# Substitutions in a nanobody against a Burkholderia inclusion body protein

The target was an inclusion body protein from Burkholderia, possibly a single domain of it: MKVDPNSINLEKAAQSIQILAVIDTNYIKRSHPNPSLNAQNPTSIPSTALFMLNGHAPGVSSSEGNGNLGLKLNVGDKVSLMGTSLADNSGDAALIYHVQQYSGAQVFAPFTAVTIEQAGAASAAETPDLIATSAQSQVFQAFESVAKSAGSEYLATSFALYTRSQNRKSLFGYFFWVWQAAAA

The starting nanobody, numbered sequentially rather than by an antibody scheme, was: QVQLVESGGGLVQAGGSLRLSCAASGFTVSDNNVGWYRQAPGKQRELVAAILFFGGTEYADFVKGRFTISRGNAKNTVYLQMNSLSVEDTAVYYCATTKNFLWFRKDNDYWGQGTQVTVSS

Computed backbone of the complex, before any changes:
Amino acid sequence: MKVDPNSINLEKAAQSIQILAVIDTNYIKRSHPNPSLNAQNPTSIPSTALFMLNGHAPGVSSSEGNGNLGLKLNVGDKVSLMGTSLADNSGDAALIYHVQQYSGAQVFAPFTAVTIEQAGAASAAETPDLIATSAQSQVFQAFESVAKSAGSEYLATSFALYTRSQNRKSLFGYFFWVWQAAAA
Amino acid sequence: QVQLVESGGGLVQAGGSLRLSCAASGFTVSDNNVGWYRQAPGKQRELVAAILFFGGTEYADFVKGRFTISRGNAKNTVYLQMNSLSVEDTAVYYCATTKNFLWFRKDNDYWGQGTQVTVSS
């Protein structure tokens, strides 16, 4: 079998689909003022309480713009999910701690937490000609998996909501939502 | 107090249809997971169908498109329409719910008393 040089390492170059969940923490706090304080039994929230986005890749599509992503991908594709608040966790923080099957086919391998430590990036000033990058490392956490089988799966994603009080974050409660992905 | 009351069971000939009802009180069916389960004599209780809080449905493989789960918000009731019944569908049918939304397939907290379905050849 002849390998096309331009197609080498397709398995090593398997697509990694980045997914961002932006969680409307103010809405959630108003609509669920007495949430679960047990991480093993989080409070459900509707898909209208958050926004999911994913990157473009060949053969991938979705219904972005709410928590019902409807991701369509291919077997062998990898996914990487991060969550944040509307202020990028600078105020209220939304911290994903678990992604698991809720129902449907078992499309994904078990999700695992991956900790990423990288130099930060921030603008130093309102100057379009300059970007300051922070020398300080920032820590990011993602939940990663690979689509191992064709089918449709509902995934429960659980997060802790912390409110910012002065310079401290206090646990408000534990929540989850359900989103769908299908692999072909 | 959470209560579930099944009705609509009975004797039906093979190939026939029945509609089971699960009237709920103490919670809103459209905000919760509600499942239908069955238990034949000498067998373990098994999931038949579920309707989930976000509107999704799940069916056991043996259903093969013959059964449909639905809910009626005005009557706070969950239904199981059963068509093309066979003798293997003979069982006591139960509805159940749990306050643990994440674990709907396990640890149901509340069960109905059950309704007998008997399919004759």
């Amino acid at each position: 079998m002849k390998v096309d040089p331009n197609s080498i390492n397709l398995e090593k170059a398997a697509q990694s689909i980045q997914i961002l969940a932006v969680i409307d923490t103010n809405y959630i706090k108003r609509s669920h003022p007495n949430p679960s304080l047990n991480a093993q039994n989080p409070t459900s929230i509707p898909s209208t309480a958050l926004f999911m986005l994913n990157g473009h890749a060949p053969g991938v599509s979705s219904s972005e713009g709410n928590g019902n992503l409807g991701l369509k991908l291919n077997v062998g594709d990898k996914v990487s999910l991060m969550g944040t608040s509307l202020a990028d966790n600078s105020g209220d923080a939304a911290l994903i701690y678990h992604v698991q099957q809720y129902s449907g086919a078992q499309v994904f391998a078990p999700f695992t937490a991956v900790t990423i430590e990288q130099a930060g990036a921030a603008s130093a000033a309102e100057t379009p000609d300059l970007i300051a990058t922070s020398a300080q490392s920032q820590v990011f956490q993602a939940f990663e998996s690979v689509a191992k089988s064709a089918g449709s799966e509902y995934l429960a994603t659980s997060f802790a909501l912390y409110t910012r009080s002065q310079n401290r974050k206090s646990l408000f409660g534990y929540f989850f939502w359900v989103w769908q992905a299908a692999a072909a | 107090q959470v209560q579930l009351v099944e009705s609509g069971g009975g004797l039906v000939q093979a190939g026939g249809s029945l509609r089971l009802s699960c009237a709920a009180s103490g919670f809103t069916v459209s905000d919760n997971n509600v499942g239908w389960y069955r238990q034949a004599p000498g067998k373990q209780r098994e999931l038949v169908a579920a309707i989930l809080f976000f509107g999704g449905t799940e069916y056991a493989d043996f259903v093969k498109g013959r059964f449909t789960i639905s809910r009626g918000n005005a009557k706070n009731t969950v239904y199981l329409q059963m068509n093309s019944l066979s003798v293997e569908d003979t069982a006591v049918y139960y509805c159940a719910t749990t306050k643990n939304f994440l674990w709907f397939r396990k640890d149901n907290d509340y069960w109905g008393q059950g309704t007998q379905v008997t399919v004759s050849s």

All structures and effects on binding were computed predictions, and none was measured.

## The CDR2 phenylalanines

The first mutant carried F54T, replacing a binder ring that lay against target Y102, Y154 and V178. With this substitution, the binder was predicted to grip far more loosely than the starting design, which remained the running best. No reliable pose emerged, perhaps because threonine was too small and polar to cover this hydrophobic surface.

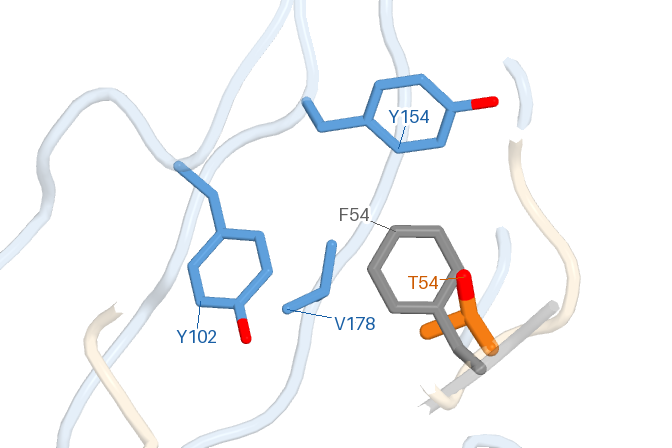
Binder F54T beside target Y102, Y154 and V178, with the old side chain gray, the new one orange and target residues blue. Dashes in these pictures mark polar contacts in a single prediction; a bond that most other predictions lack is treated as absent in the text.

F53P altered the adjacent binder residue, which rested on target S44, Y102, F176 and V178. Predicted binding fell far below that of the running best. The binder could not be placed with confidence; proline removed the ring and may also have distorted the loop.

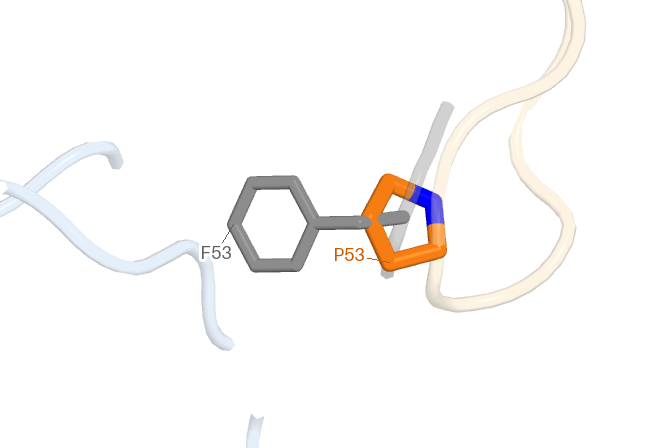
Binder F53P, with the old binder superposed on the new pose.

F54D/F104M changed both the binder ring on target Y102, Y154 and V178 and a CDR3 ring on target Y102 and S103. Computed affinity decreased greatly, and the pose was uncertain. Burying aspartate against nonpolar side chains was plausibly costly, although the two effects could not be separated.

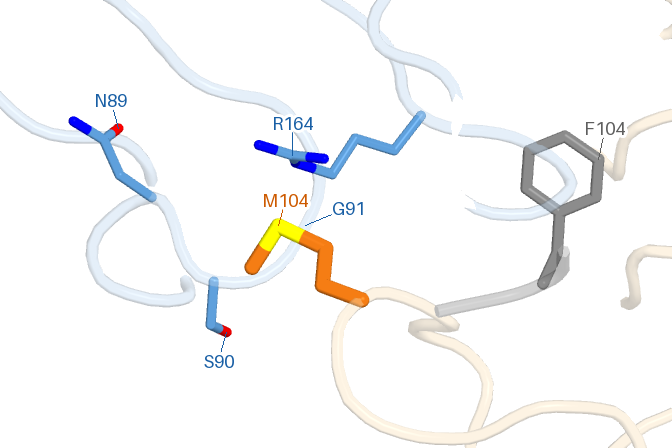
Binder F104M near target N89, S90, G91 and R164, with the old binder overlaid on the new pose.

F53D put a carboxylate where the binder had met target S44, Y102, F176 and V178. The modelled grip was much looser than that of the running best. No dependable contacts could be assigned, but the proline and aspartate results together suggested a need for hydrophobic bulk here.

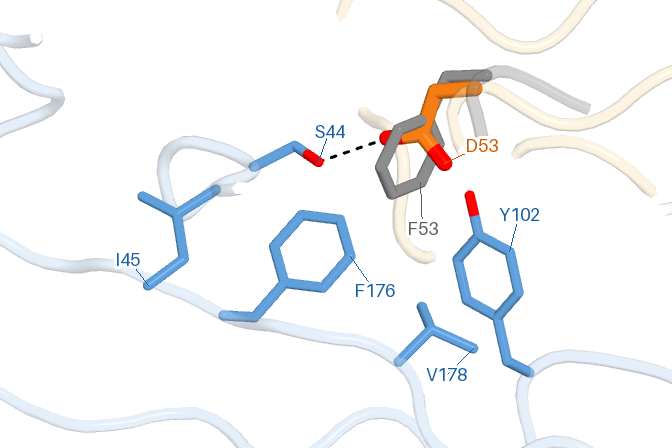
Binder F53D with target S44, I45, Y102, F176 and V178.

## CDR3 and its neighbours in CDR2

In E58L/F101L, binder E58 had only grazed target S103 and G104, whereas F101 had lain on target S44 and F176 and made a backbone hydrogen bond to target Y102. Predicted binding dropped sharply. Without a trustworthy pose, the loss could not be traced to either substitution.

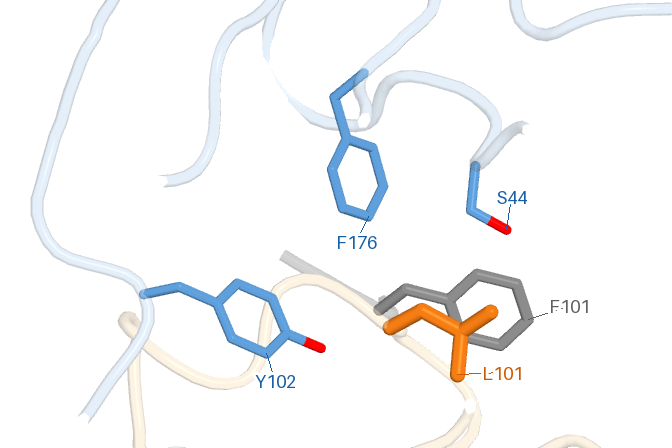
Binder F101L with target S44, Y102 and F176.

L102D replaced a binder leucine nestled among target P42, Q100, Y102 and F176. Expected affinity was far lower than for the running best. The complex was poorly defined, possibly because the proline and aromatic rings could not compensate aspartate for losing its surrounding water.

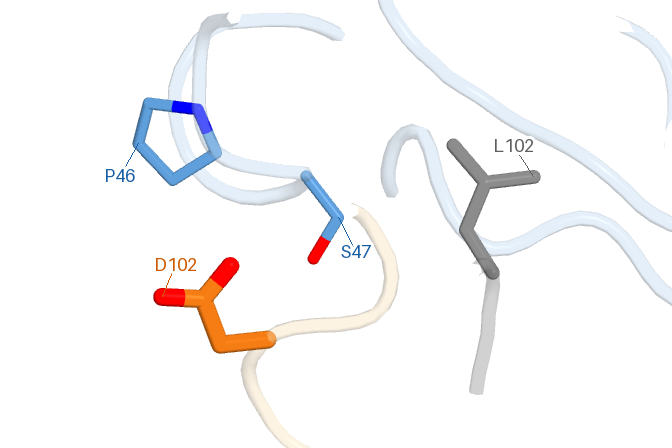
Binder L102D near target P46 and S47, with the old binder superposed on the new pose.

F54W/L102E exchanged that same leucine and enlarged the binder ring facing target Y102, Y154 and V178. This mutant was predicted to hold the target much more loosely and had no convincing pose. Glutamate may have shared the difficulty of aspartate, but tryptophan could also have contributed.

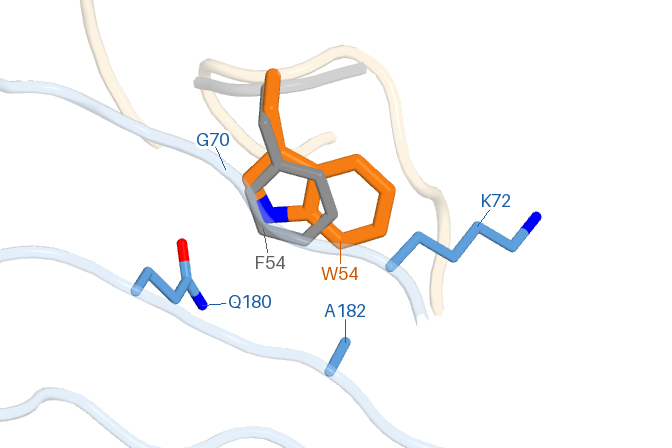
Binder F54W near target G70, K72, Q180 and A182, with the old binder overlaid on the new pose.

L52F/L102F replaced two binder leucines, the first touching target Y102 and the second target P42, Q100, Y102 and F176. Predicted binding rose, and this mutant became the running best. Binder F52 reached target S103 as well as Y102, while binder F102 kept target P42, Q100 and F176 but left Y102. Broader nonpolar faces probably fitted the surface better, though neither substitution could be credited alone.

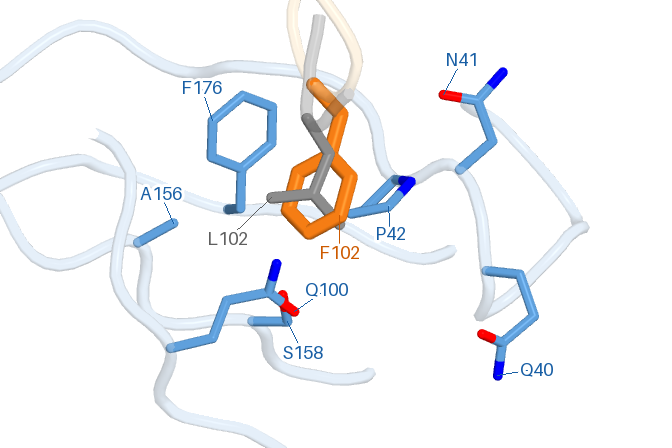
Binder L102F among target residues including P42, Q100 and F176.

## Around target S103 and Y154

F52W enlarged the new binder ring on target Y102 and S103. Computed affinity decreased greatly relative to the running best. Tryptophan kept those contacts and added a hydrogen bond to target S103, but binder F101 lost target F176 and binder F104 lost target Y102. The bulkier indole apparently disturbed packing elsewhere by more than its hydrogen bond repaid.

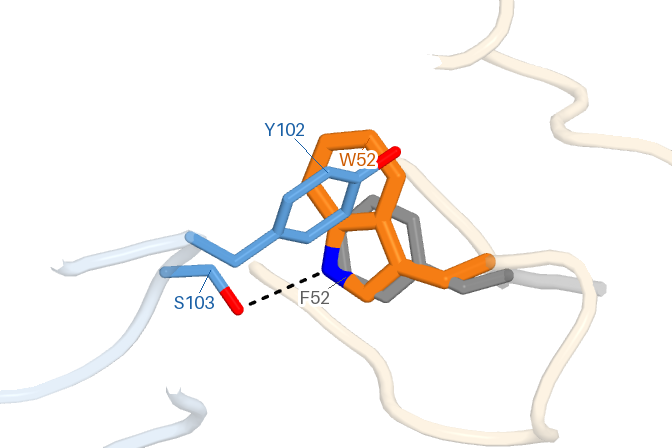
Binder F52W with target Y102 and S103.

F104M, now made alone, replaced a binder ring resting on target Y102. The predicted grip loosened. Methionine found no lasting contact, suggesting that a flat ring suited the tyrosine better than a flexible chain. Nearby, binder F102 traded target Q100 for Q40, and binder W103 gained packing against target Q100 and A156 but lost its hydrogen bond to the Q40 backbone.

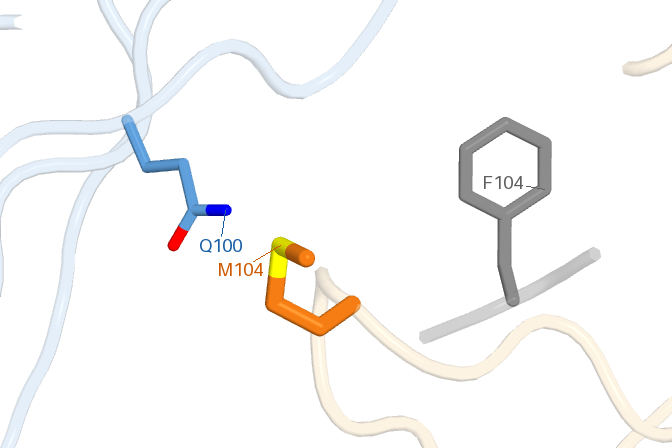
Binder F104M near target Q100, with the old binder superposed on the new pose.

G56R added a long, charged side chain where the binder had just brushed target Y154. Modelled binding fell steeply, and no clear pose remained. Arginine may have lacked room, or the loop may have needed the backbone freedom of glycine.

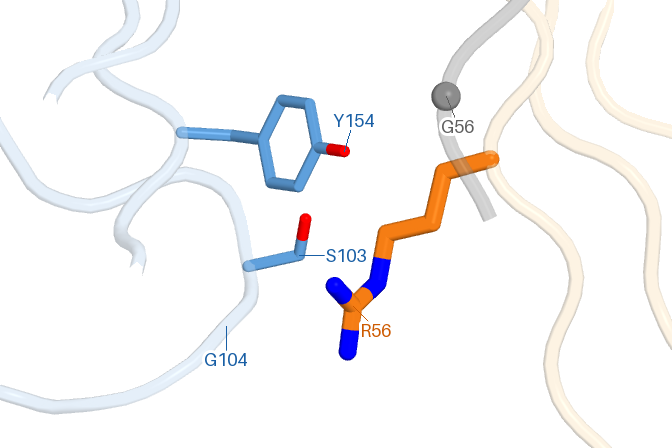
Binder G56R with target S103, G104 and Y154.

## Along CDR3 and the adjoining CDR2 rings

N100Y changed a binder residue in marginal contact with target N41. Predicted affinity decreased relative to the running best. Tyrosine likewise only skimmed N41, while binder F101 lost target S44 and binder F104 lost target Y102. The added bulk seemed to shift the loop without gaining anything.

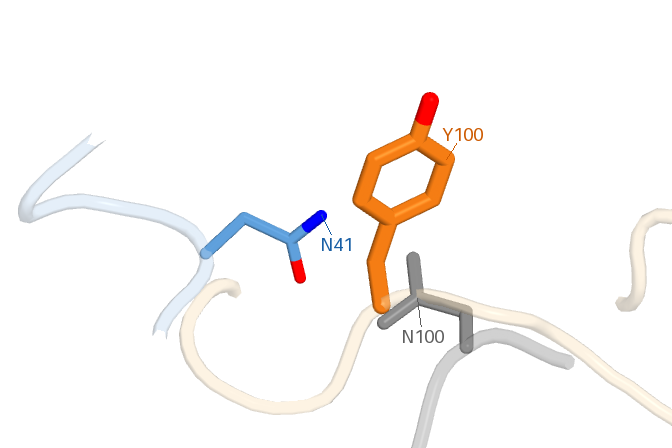
Binder N100Y with target N41.

F54W/F104V enlarged the binder ring on target Y102, Y154 and V178 and removed the CDR3 ring on target Y102. The mutant was expected to grip far more loosely, and its placement was unreliable. Crowding by tryptophan, the short reach of valine, or both could have been responsible.

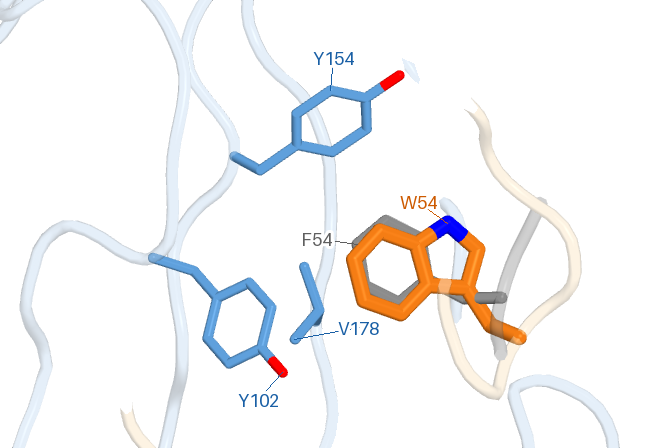
Binder F54W with target Y102, Y154 and V178.

F52L/F102R restored leucine against target Y102 and S103 and introduced arginine where the binder had met target P42, Q100 and F176. Computed binding was far below the running best, with no credible pose. Because the starting design had accommodated L52, arginine was the likelier cause, although this pair could not establish that.

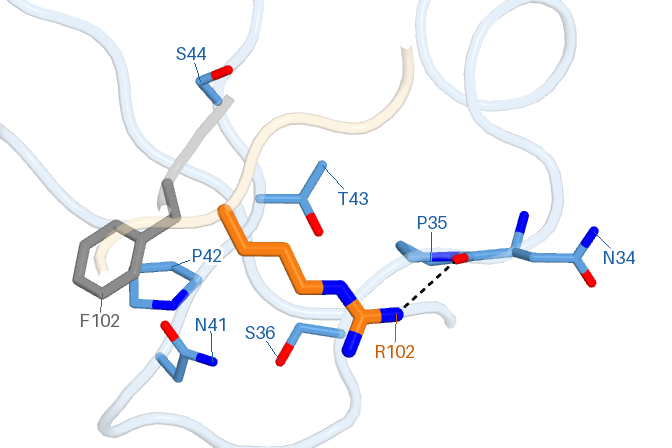
Binder F102R near target residues including N41, P42 and S44, with the old binder overlaid on the new pose.

N108I altered a binder CDR3 residue that had no persistent contact with the target. Predicted affinity increased, and the substitution joined L52F/L102F in the running best. Isoleucine made no consistent contact either, so the contacts did not explain the gain.

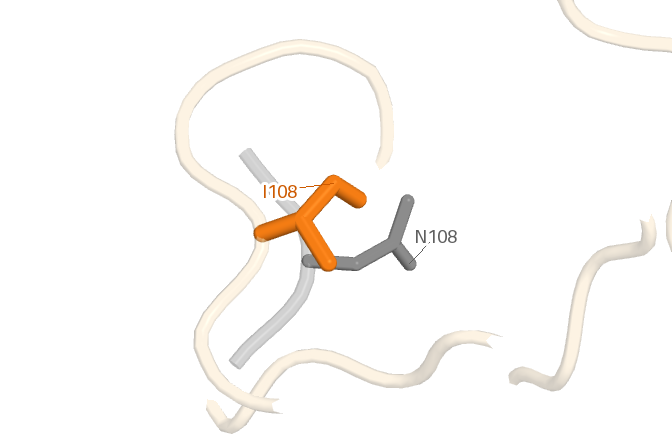
Binder N108I, with no target residue near enough to be drawn.

F102R was then made alone, removing the binder ring from target P42, Q100 and F176. The modelled grip became much looser. Arginine merely grazed target N41 and Y102. Binder T57 gained a backbone hydrogen bond to target Y154, but binder W103 lost its bond to the target Q40 backbone and binder F104 left target Y102. As with aspartate, charge appeared ill suited to this largely nonpolar site.

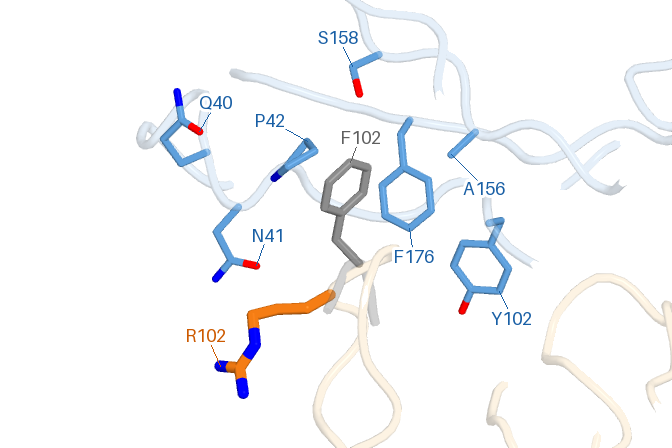
Binder F102R among target residues including N41, P42, Y102 and F176.

F102Y added a hydroxyl to the same binder ring on target P42, Q100 and F176. Predicted binding was about level with the running best, which was retained. Tyrosine preserved the packing and formed a hydrogen bond to target Q100, whose benefit may have been offset by the cost of desolvating the hydroxyl.

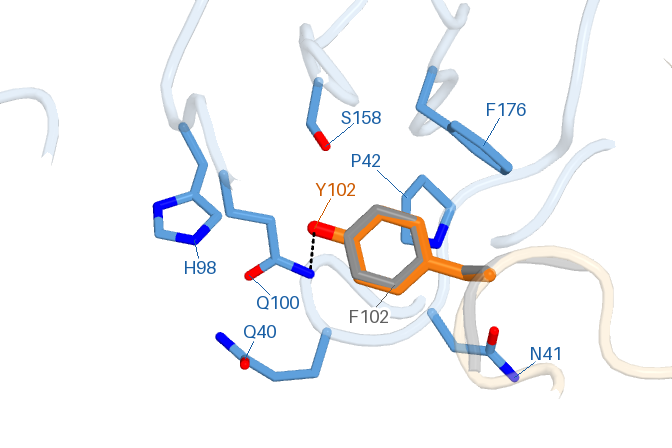
Binder F102Y among target residues including P42, Q100 and F176.

F101N replaced the binder residue that lay on target S44 and F176 and bonded through its backbone to target Y102. Computed affinity increased, making this mutant the running best. Asparagine gave up F176 but kept the backbone bond and the S44 packing, and added a hydrogen bond to S44. Binder N100 also gained a hydrogen bond to target N41. A small amide probably matched this polar target loop better than a ring did.

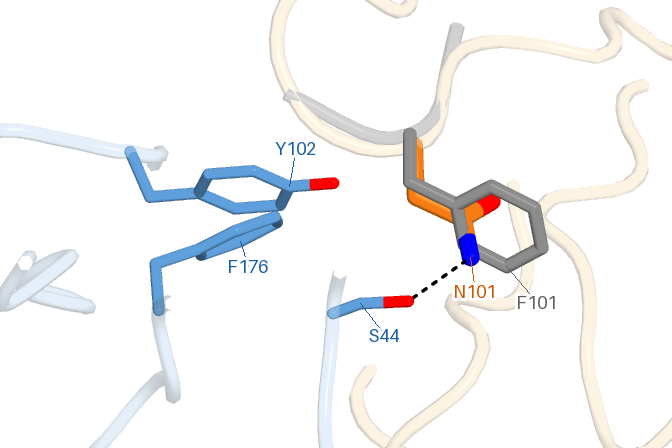
Binder F101N with target S44, Y102 and F176.

## The interface as a whole

The best design overall carried L52F/F101N/L102F/N108I. It had a confidently modelled interface and was predicted to bind far better than the starting design.

Its sequence was: QVQLVESGGGLVQAGGSLRLSCAASGFTVSDNNVGWYRQAPGKQRELVAAIFFFGGTEYADFVKGRFTISRGNAKNTVYLQMNSLSVEDTAVYYCATTKNNFWFRKDIDYWGQGTQVTVSS

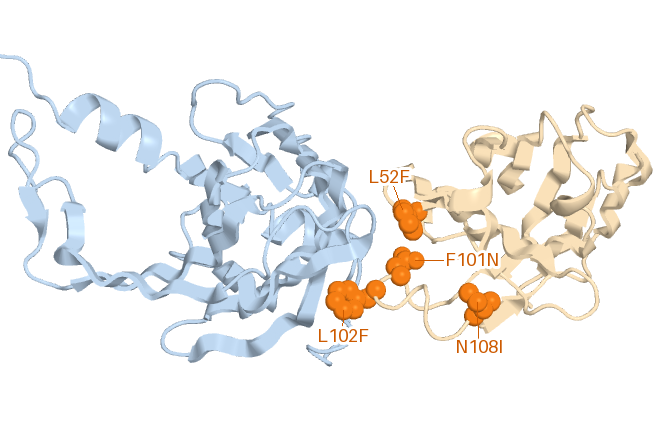
The final complex, with the target pale blue, the binder pale orange and side chains differing from the start shown as orange spheres.

The predictions favored aromatic cover for the target's strands: binder F53 on target F176 and V178, F54 on target Y102, Y154 and V178, and F52 and F104 on target Y102. Binder position 102, against target P42 and F176, did about equally well with phenylalanine or tyrosine. Around this core they favored hydrogen bonds, from binder N33, E58, N100, N101 and W103 to target Y102, S103, N41, S44 and the Q40 backbone, respectively. Isoleucine was preferred to asparagine at binder position 108 for no evident reason.

On the binder, the predictions disfavored charge at position 102, loss of the rings at 53, 54 or 104, and the extra bulk of W52, R56 or Y100. An added hydrogen bond accompanied a gain at the target's polar loop, but did not make up for disturbed packing in the aromatic core.